# Fitting a nanobody to a cupin domain

How do you cover a greasy patch of protein without offending the charges around it? That is the problem posed by our target, a cupin type-2 domain-containing protein. Its strands present methionine, leucine and valine side chains, interspersed with histidines, lysines and a glutamate.

Target sequence: MAIPHVTPGQAIDIRPSADDPDGARTVALFKSRDLEVMRLVLTAGKALPPHKVAHEITIQCISGALAVTTDAGRHQLQAGQLLYLDREAVHDVLALEDAMALVTVVLP

Starting nanobody: DVQLVESGGGLVQPGGSLRLSCAASGRTISTDAMGWFRQAPGKAREFVVAISDQGLTIDAVSLEGRFTISRDNAKNTVYLQINSLRPEDTAVYYCASRRSGASYGALNPDKYDYWGQGTLVTVSS

This is the structural model for those sequences.
Amino acid sequence: MAIPHVTPGQAIDIRPSADDPDGARTVALFKSRDLEVMRLVLTAGKALPPHKVAHEITIQCISGALAVTTDAGRHQLQAGQLLYLDREAVHDVLALEDAMALVTVVLP
Amino acid sequence: DVQLVESGGGLVQPGGSLRLSCAASGRTISTDAMGWFRQAPGKAREFVVAISDQGLTIDAVSLEGRFTISRDNAKNTVYLQINSLRPEDTAVYYCASRRSGASYGALNPDKYDYWGQGTLVTVSS
């Protein structure tokens, strides 16, 4: 399904719905003119291999723990911590335990 | 039925360029994220590049920027421009679509809903 456009000022639930079989899905939550916000879900040991995104992103750990390796080193994110990455920043993501993150992406 | 049909593969010489096309039918891909993957003989299918429904691109670092994805929603088609071809680029190249539209986090093949049959690119010395 297409990414829903959210009405400004309306709250959305980032938790999996009751109809989601395990809530383990990485899904887009909404997009606006300038932002796309998604839930990233990785089970322990799963990873996103090294990549880069054309625009700025933030990765906010909501539950569990993630490691993000950049050119500046390896950064461990626990619940409540947020990492900002500039456009074209090379990184990977590794789930150190079952993890959920909120990822915000600047749109072109 | 949803179909993705890749075309444009073939035999090319090192240093050359090639443009692959992926024509979709059975659904409008304008709200999909689209990705290109490749599979060399004896290797796992690997991520090449992806583009979101809004034009955000994500590139595999190992490919050194030689691969550029673009989309033409009016033609329901996605393209892969491959420059500075090397023998290690020899592979079957696959187009894939993800109905979510989001490209971040969709670097693994299991995140994609529809796949093409692939087009062979051979780079010979």
């Amino acid at each position: 399904m297409a990414i829903p456009h959210v009405t400004p000022g309306q709250a959305i639930d980032i938790r999996p719905s009751a109809d989601d079989p395990d809530g383990a899905r990485t899904v887009a939550l909404f997009k606006s003119r300038d932002l796309e916000v998604m839930r990233l879900v990785l089970t322990a040991g799963k990873a996103l291999p090294p990549h880069k995104v054309a625009h700025e992103i933030t990765i906010q750990c909501i539950s569990g723990a993630l490691a993000v390796t950049t050119d500046a080193g390896r950064h461990q994110l626990q619940a409540g911590q947020l990492l900002y990455l500039d456009r074209e920043a090379v990184h990977d993501v590794l789930a150190l335990e079952d993890a959920m993150a909120l990822v915000t992406v600047v749109l072109p | 039925d949803v179909q993705l049909v890749e075309s444009g593969g073939g035999l090319v010489q090192p240093g050359g360029s090639l443009r692959l096309s992926c024509a979709a039918s059975g659904r409008t891909i304008s709200t999909d994220a689209m990705g290109w993957f490749r599979q060399a003989p004896g290797k796992a299918r690997e991520f090449v590049v992806a583009i979101s429904d809004q034009g955000l691109t994500i590139d595999a670092v190992s490919l050194e920027g030689r691969f550029t994805i673009s989309r033409d929603n009016a033609k329901n088609t996605v393209y892969l421009q491959i420059n500075s071809l090397r023998p290690e680029d020899t592979a079957v190249y696959y187009c894939a679509s993800r109905r979510s539209g989001a490209s971040y986090g969709a670097l693994n093949p299991d995140k994609y809903d529809y796949w093409g049959q692939g087009t062979l690119v051979t780079v010979s010395s």

Every structure and outcome here is a computational prediction, and none comes from an assay. Residues are numbered sequentially along each chain, without an antibody numbering scheme. Each trial edits the best design so far, which we call the template.

## The flanks of the site

We begin with N108D, in the binder's CDR3, and the variant is predicted to associate far more readily than the starting design. Asn108 only grazes the target's Ala47 and Pro49. Aspartate, similar in size but charged, forms a salt bridge with the target's Lys46, a plausible source of the gain. Farther off, the binder's Gln54 picks up a hydrogen bond to the backbone of the target's Ser32. This becomes the template.

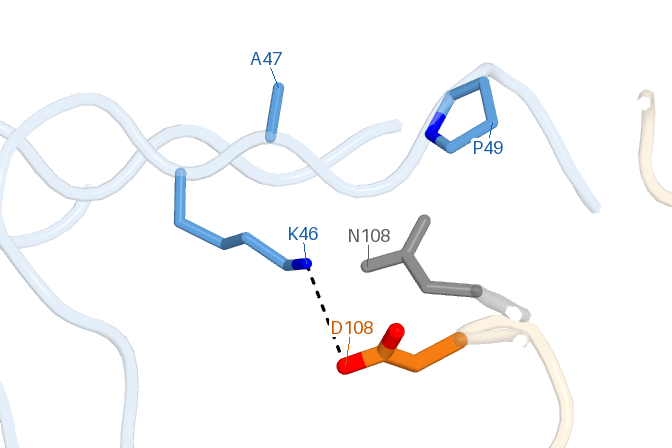
N108D beside the target's Lys46, Ala47 and Pro49, with the old side chain gray, the new one orange and target residues blue. The close-ups each come from a single predicted structure, whose polar contacts are dashed; the discussion ignores those that don't recur across predictions.

Trial 2 pairs D59L in CDR2 with S100M in CDR3, and together they weaken predicted binding. Leu59 keeps the backbone hydrogen bond and packing with the target's Lys52, while Met100 extends the contact with the target's Ile3 to Ala2. Removing an acid beside a lysine may cost something, but the contacts offer no clear explanation. The template stays.

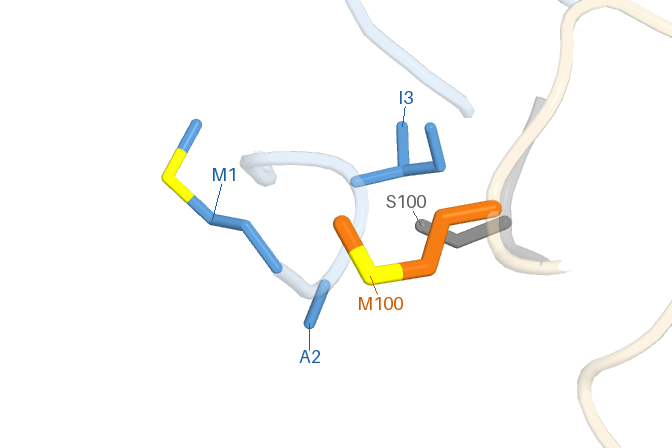
S100M with the target's Met1, Ala2 and Ile3.

## The central pocket and its surroundings

After G55L, D59G and Y104R, in trial 3, the computed affinity is far lower. No reliable pose emerges, so we reason from the template. Its CDR2 Gly55 hardly meets the target, and Asp59 lies against the target's Lys52. Its CDR3 Tyr104, however, nestles among the target's Met38, Leu40, Leu48, Val53 and Ile57, hydrogen bonding to His51 and His91. Burying arginine's charge there is the likeliest trouble, though the edits are not tested separately.

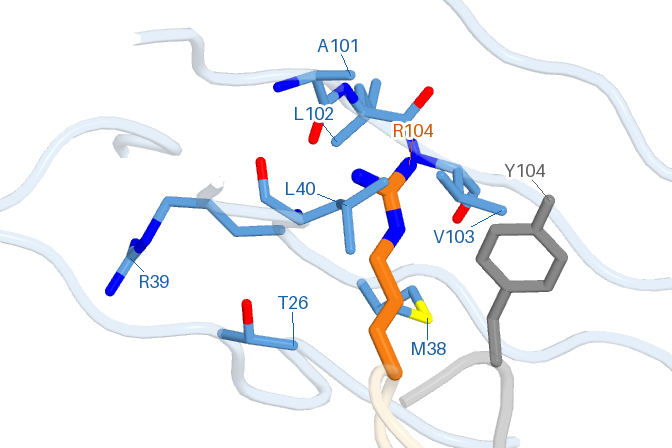
Y104R, laid onto the earlier design's pose, with target residues including Met38, Leu40 and Val103.

Trial 4 brings L56Q and A102L, and this variant is expected to associate far less readily than the template. Again the model cannot place it with confidence. The binder's Leu56 normally rests on the target's Val53, His55, Val105 and Pro108, and its Ala102 on Val27, Ala28 and Met38. Glutamine may be too polar for the first spot, leucine too large for the second, or both.

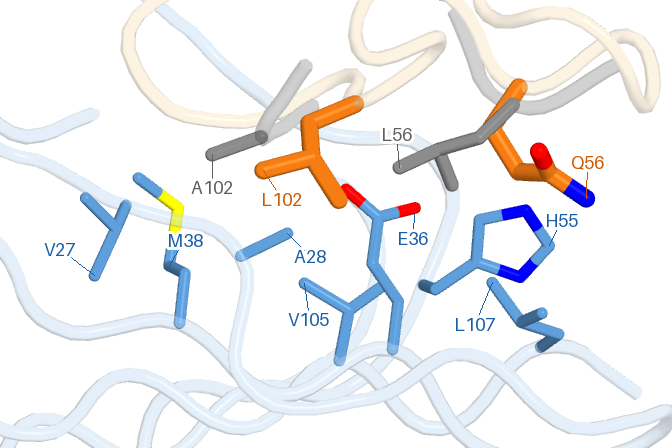
A102L and L56Q with target residues including Val27, Ala28, Met38, His55 and Val105.

What S103K does to predicted binding, in trial 5, is weaken it greatly. The template's Ser103 hydrogen bonds to the target's Glu36 through both backbone and side chain. You might expect lysine to welcome a glutamate, but the variant finds no dependable pose. Probably a short hydroxyl fits where a long, charged chain cannot. We keep the serine.

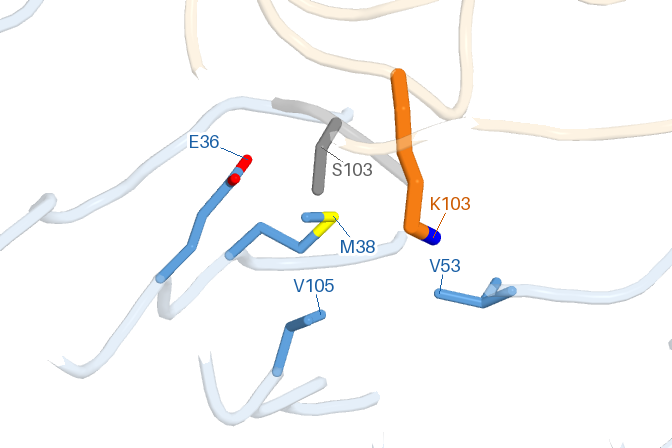
S103K with the target's Glu36, Met38, Val53 and Val105.

With G101Q, G105L and K111E, all in CDR3, trial 6 has a higher modelled affinity. The binder's Gly105 only brushes the target's Met38, whereas Leu105 settles against Thr26, Leu40 and Leu48, plausibly covering exposed hydrophobic surface. Gln101 keeps the backbone hydrogen bond to the target's Lys31 and adds contact with Ile3, while Glu111 has no lasting partner. We cannot divide the credit, and all three edits enter the template.

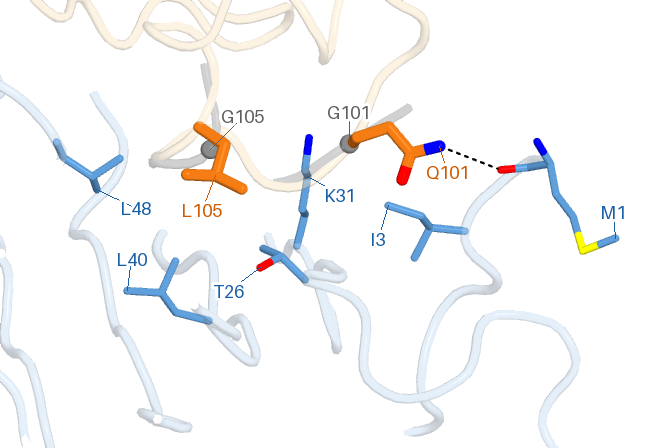
G101Q and G105L with target residues including Ile3, Thr26, Lys31, Leu40 and Leu48.

## Along CDR2 and across to CDR3

Trial 7 combines G55P, L56I and T57S, giving a variant predicted to associate far less readily than the template. Pro55 makes only glancing contact, and Ser57 preserves the backbone hydrogen bond to the target's Ala54. Ile56 leaves the target's Val53 and Pro108 for Glu36 and Leu107, and the binder's Gln54 loses its backbone partner. Proline and a beta-branched residue both restrict a backbone, so the loop may sit less comfortably.

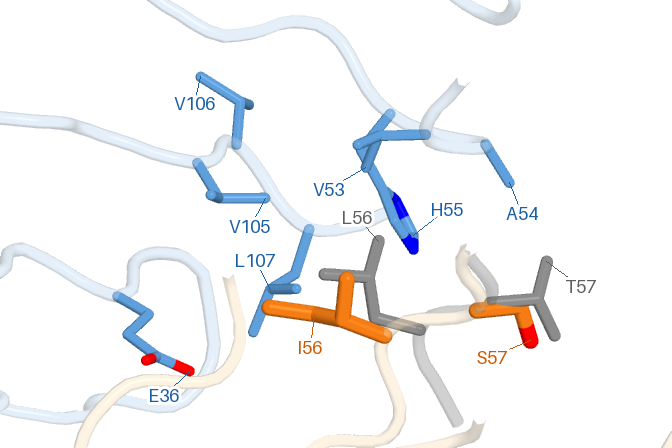
L56I and T57S with target residues including Glu36, Val53, Ala54, His55 and Leu107.

In trial 8, G55H, L56T and Q101N weaken computed binding sharply. The binder's Asn101 finds a hydrogen bond to the target's His5, while His55 on the binder makes no persistent contact. Thr56 retains only the target's His55, giving up Val53, Val105 and Pro108. That lost hydrophobic packing may well outweigh the new polar contact.

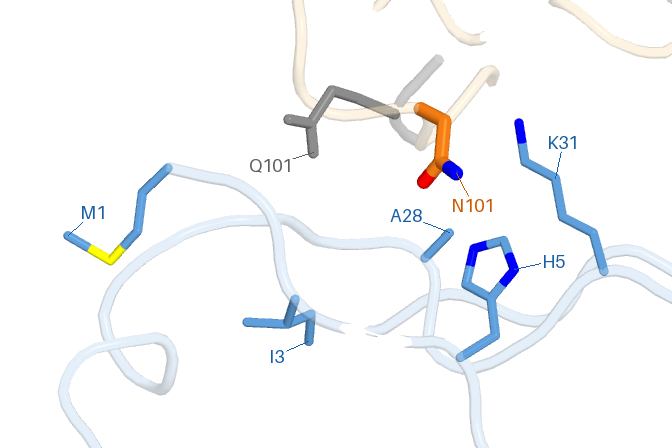
Q101N with target residues including Ile3, His5, Ala28 and Lys31.

After I58H and A102H, in trial 9, the expected affinity is much lower. In CDR2, Ile58 lies against the target's His51 and Val53, but His58 keeps only Val53. In CDR3, His102 touches more than alanine does, adding the target's Thr26 and Ala28, yet the neighboring Gln101 trades its backbone hydrogen bond to the target's Lys31 for one to Ala28. The larger ring may be displacing the loop.

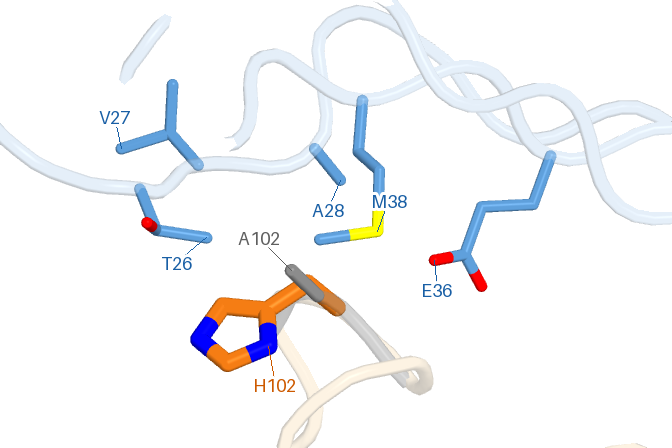
A102H with the target's Thr26, Val27, Ala28, Glu36 and Met38.

Trial 10 makes G55K alone, and the variant is predicted to associate about as readily as the template. Lysine, like glycine, merely skims the target's Pro108. There seems to be room here but little to gain, which turns suspicion toward the accompanying edits in earlier trials at this position without clearing every residue tried. We retain glycine.

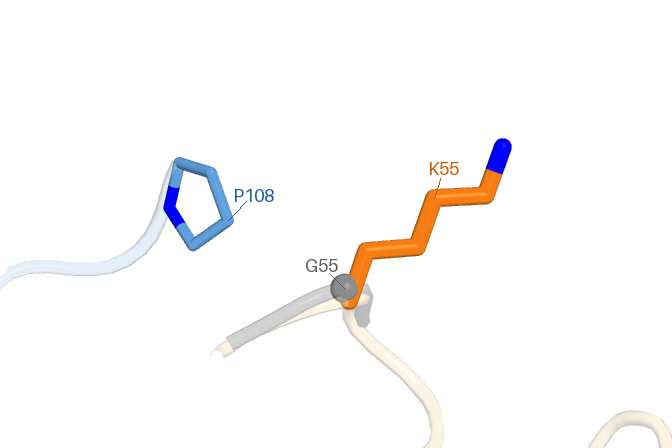
G55K beside the target's Pro108.

## The edges and the hydrophobic contacts

What Q101G and A106N do to modelled binding, in trial 11, is strengthen it. Returning the binder's position 101 to glycine drops the contact with the target's Ile3 but preserves the backbone hydrogen bond to Lys31, so the glutamine side chain appears dispensable. Neither alanine nor asparagine at CDR3 position 106 holds on to the target. The contacts do not explain the gain. Both edits join the template.

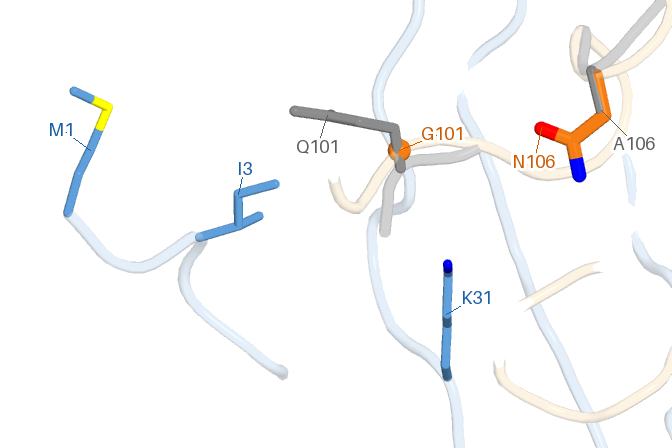
Q101G and A106N with the target's Met1, Ile3 and Lys31.

After L107A, in trial 12, the predicted affinity is far lower. The binder's Leu107, in CDR3, leans on the target's Leu48 and His51, which also line the tyrosine's pocket. Alanine reaches neither, and the binder's Leu56 slips off the target's Val53 and Pro108. We can infer that Leu107 helps seal the pocket and steady the pose, so it stays.

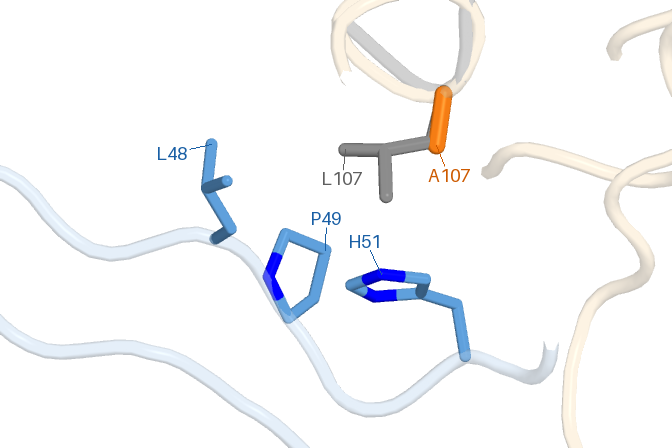
L107A with the target's Leu48, Pro49 and His51.

Trial 13 tests L56I by itself, and the variant is computed to associate far less readily than the template. The isomer keeps the target's His55 and gains Leu107, but loses Val53, Val105 and Pro108. The binder's Tyr104 also loses contact with the target's Leu48 and Val93. Hydrophobicity alone seems insufficient: leucine's shape appears to matter, consistent with every replacement tried here.

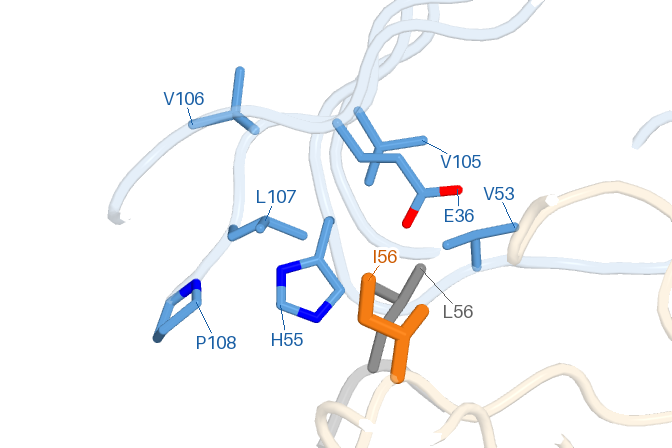
L56I with target residues including Val53, His55, Val105, Leu107 and Pro108.

## The polar rim

In trial 14, T57Y, D59E and D108N greatly weaken expected binding. The binder's backbone hydrogen bonds to the target's Ala54 and Lys52 survive, and Glu59 adds a salt bridge to Lys52. Asn108, however, gives up the salt bridge to the target's Lys46. Since this reverses trial 1, it is the leading suspect, though the bulky Tyr57 could contribute.

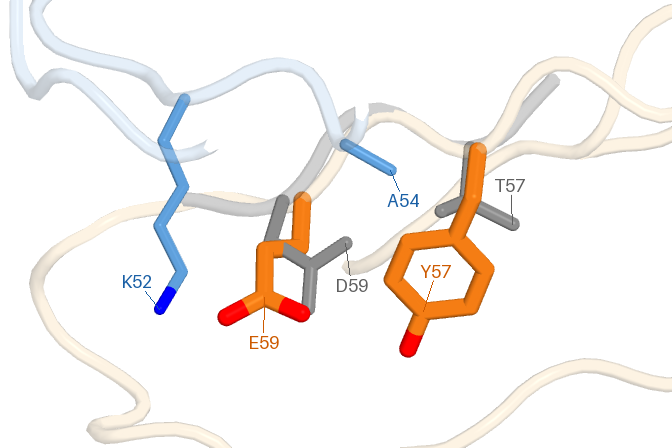
D59E and T57Y with the target's Lys52 and Ala54.

With Q54F and E111K, trial 15 has a lower predicted affinity. In CDR2, Phe54 gains packing on the target's Leu107 and Pro108 but cannot make glutamine's hydrogen bond to the Ser32 backbone. The binder's Gly101 also loses its bond to the target's Lys31. Position 111 has no stable contact with either charge, so the lost hydrogen bonds are the more visible explanation, though a longer-range charge effect remains possible.

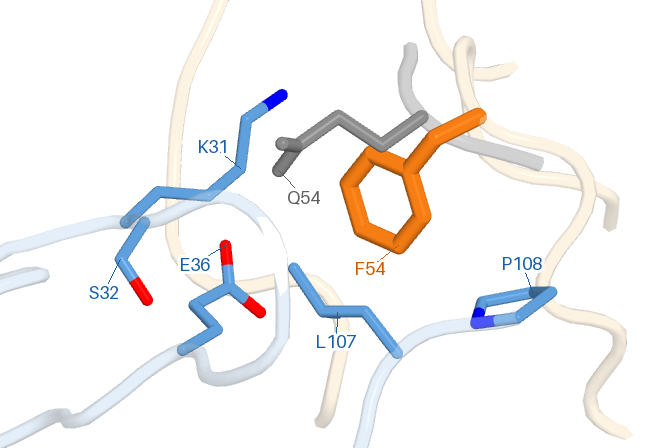
Q54F with the target's Lys31, Ser32, Glu36, Leu107 and Pro108.

Trial 16 introduces T57D, A102P and D108S, and the variant is modelled to associate far less readily than the template. Asp57 keeps the backbone bond to the target's Ala54, and Pro102 adds the target's Thr26 to alanine's contacts. Ser108 forfeits the salt bridge to the target's Lys46. That loss is again a likely cause, although proline may also strain CDR3.

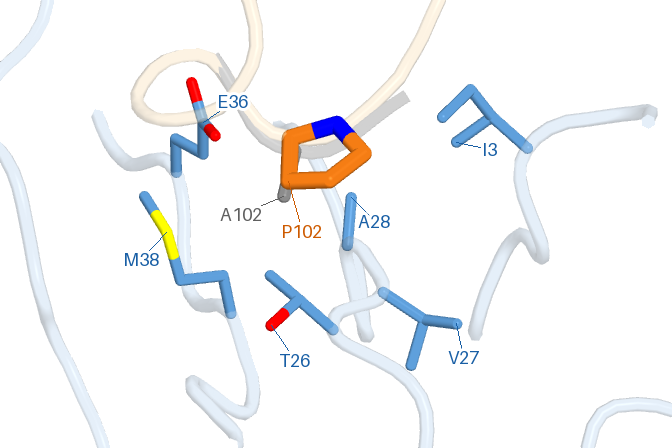
A102P with target residues including Thr26, Val27, Ala28 and Met38.

## What the site asks for

The best design is the template from trial 11, carrying N108D, G105L, A106N and K111E. It is predicted to bind far better than the starting nanobody, with a confidently modelled interface.

Final sequence: DVQLVESGGGLVQPGGSLRLSCAASGRTISTDAMGWFRQAPGKAREFVVAISDQGLTIDAVSLEGRFTISRDNAKNTVYLQINSLRPEDTAVYYCASRRSGASYLNLDPDEYDYWGQGTLVTVSS

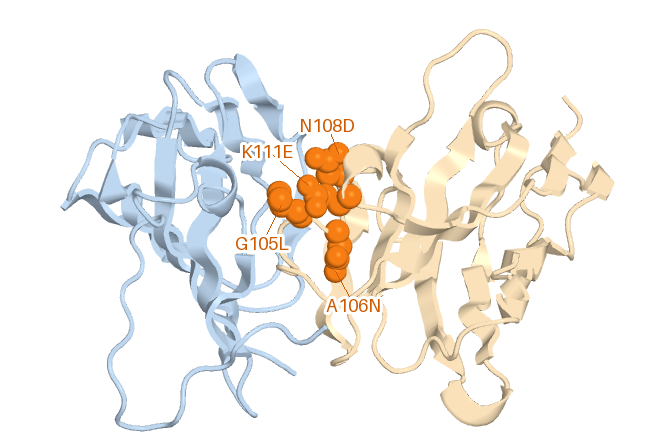
The whole final complex, with the target pale blue, the binder pale orange and side chains that differ from the start as orange spheres.

The predictions favor a hydrophobic core built around the binder's Tyr104, whose ring fills the pocket while it hydrogen bonds to the target's His51 and His91. Leucines at binder positions 105 and 107 cover the target's Leu48 and its neighbors, while Leu56 and Ile58 cover the target's Val53. Single edits support Leu56 and Leu107 most directly.

Around that core, they favor the binder's Asp108 facing the target's Lys46, a short Ser103 facing Glu36, and a small Ala102 against Val27 and Met38. The binder's Gln54 supplies a hydrogen bond to the target's Ser32, and its backbone at 57 and 59 pairs with the target's Ala54 and Lys52.

The models argue against shortening the binder's Leu107, swapping Leu56 even for its isomer, or placing lysine at 103. From combined edits, they also caution against removing the acid at 108, putting charge at 104 or adding bulk at 102. Extra contacts appear to be worth little if they cost this fit.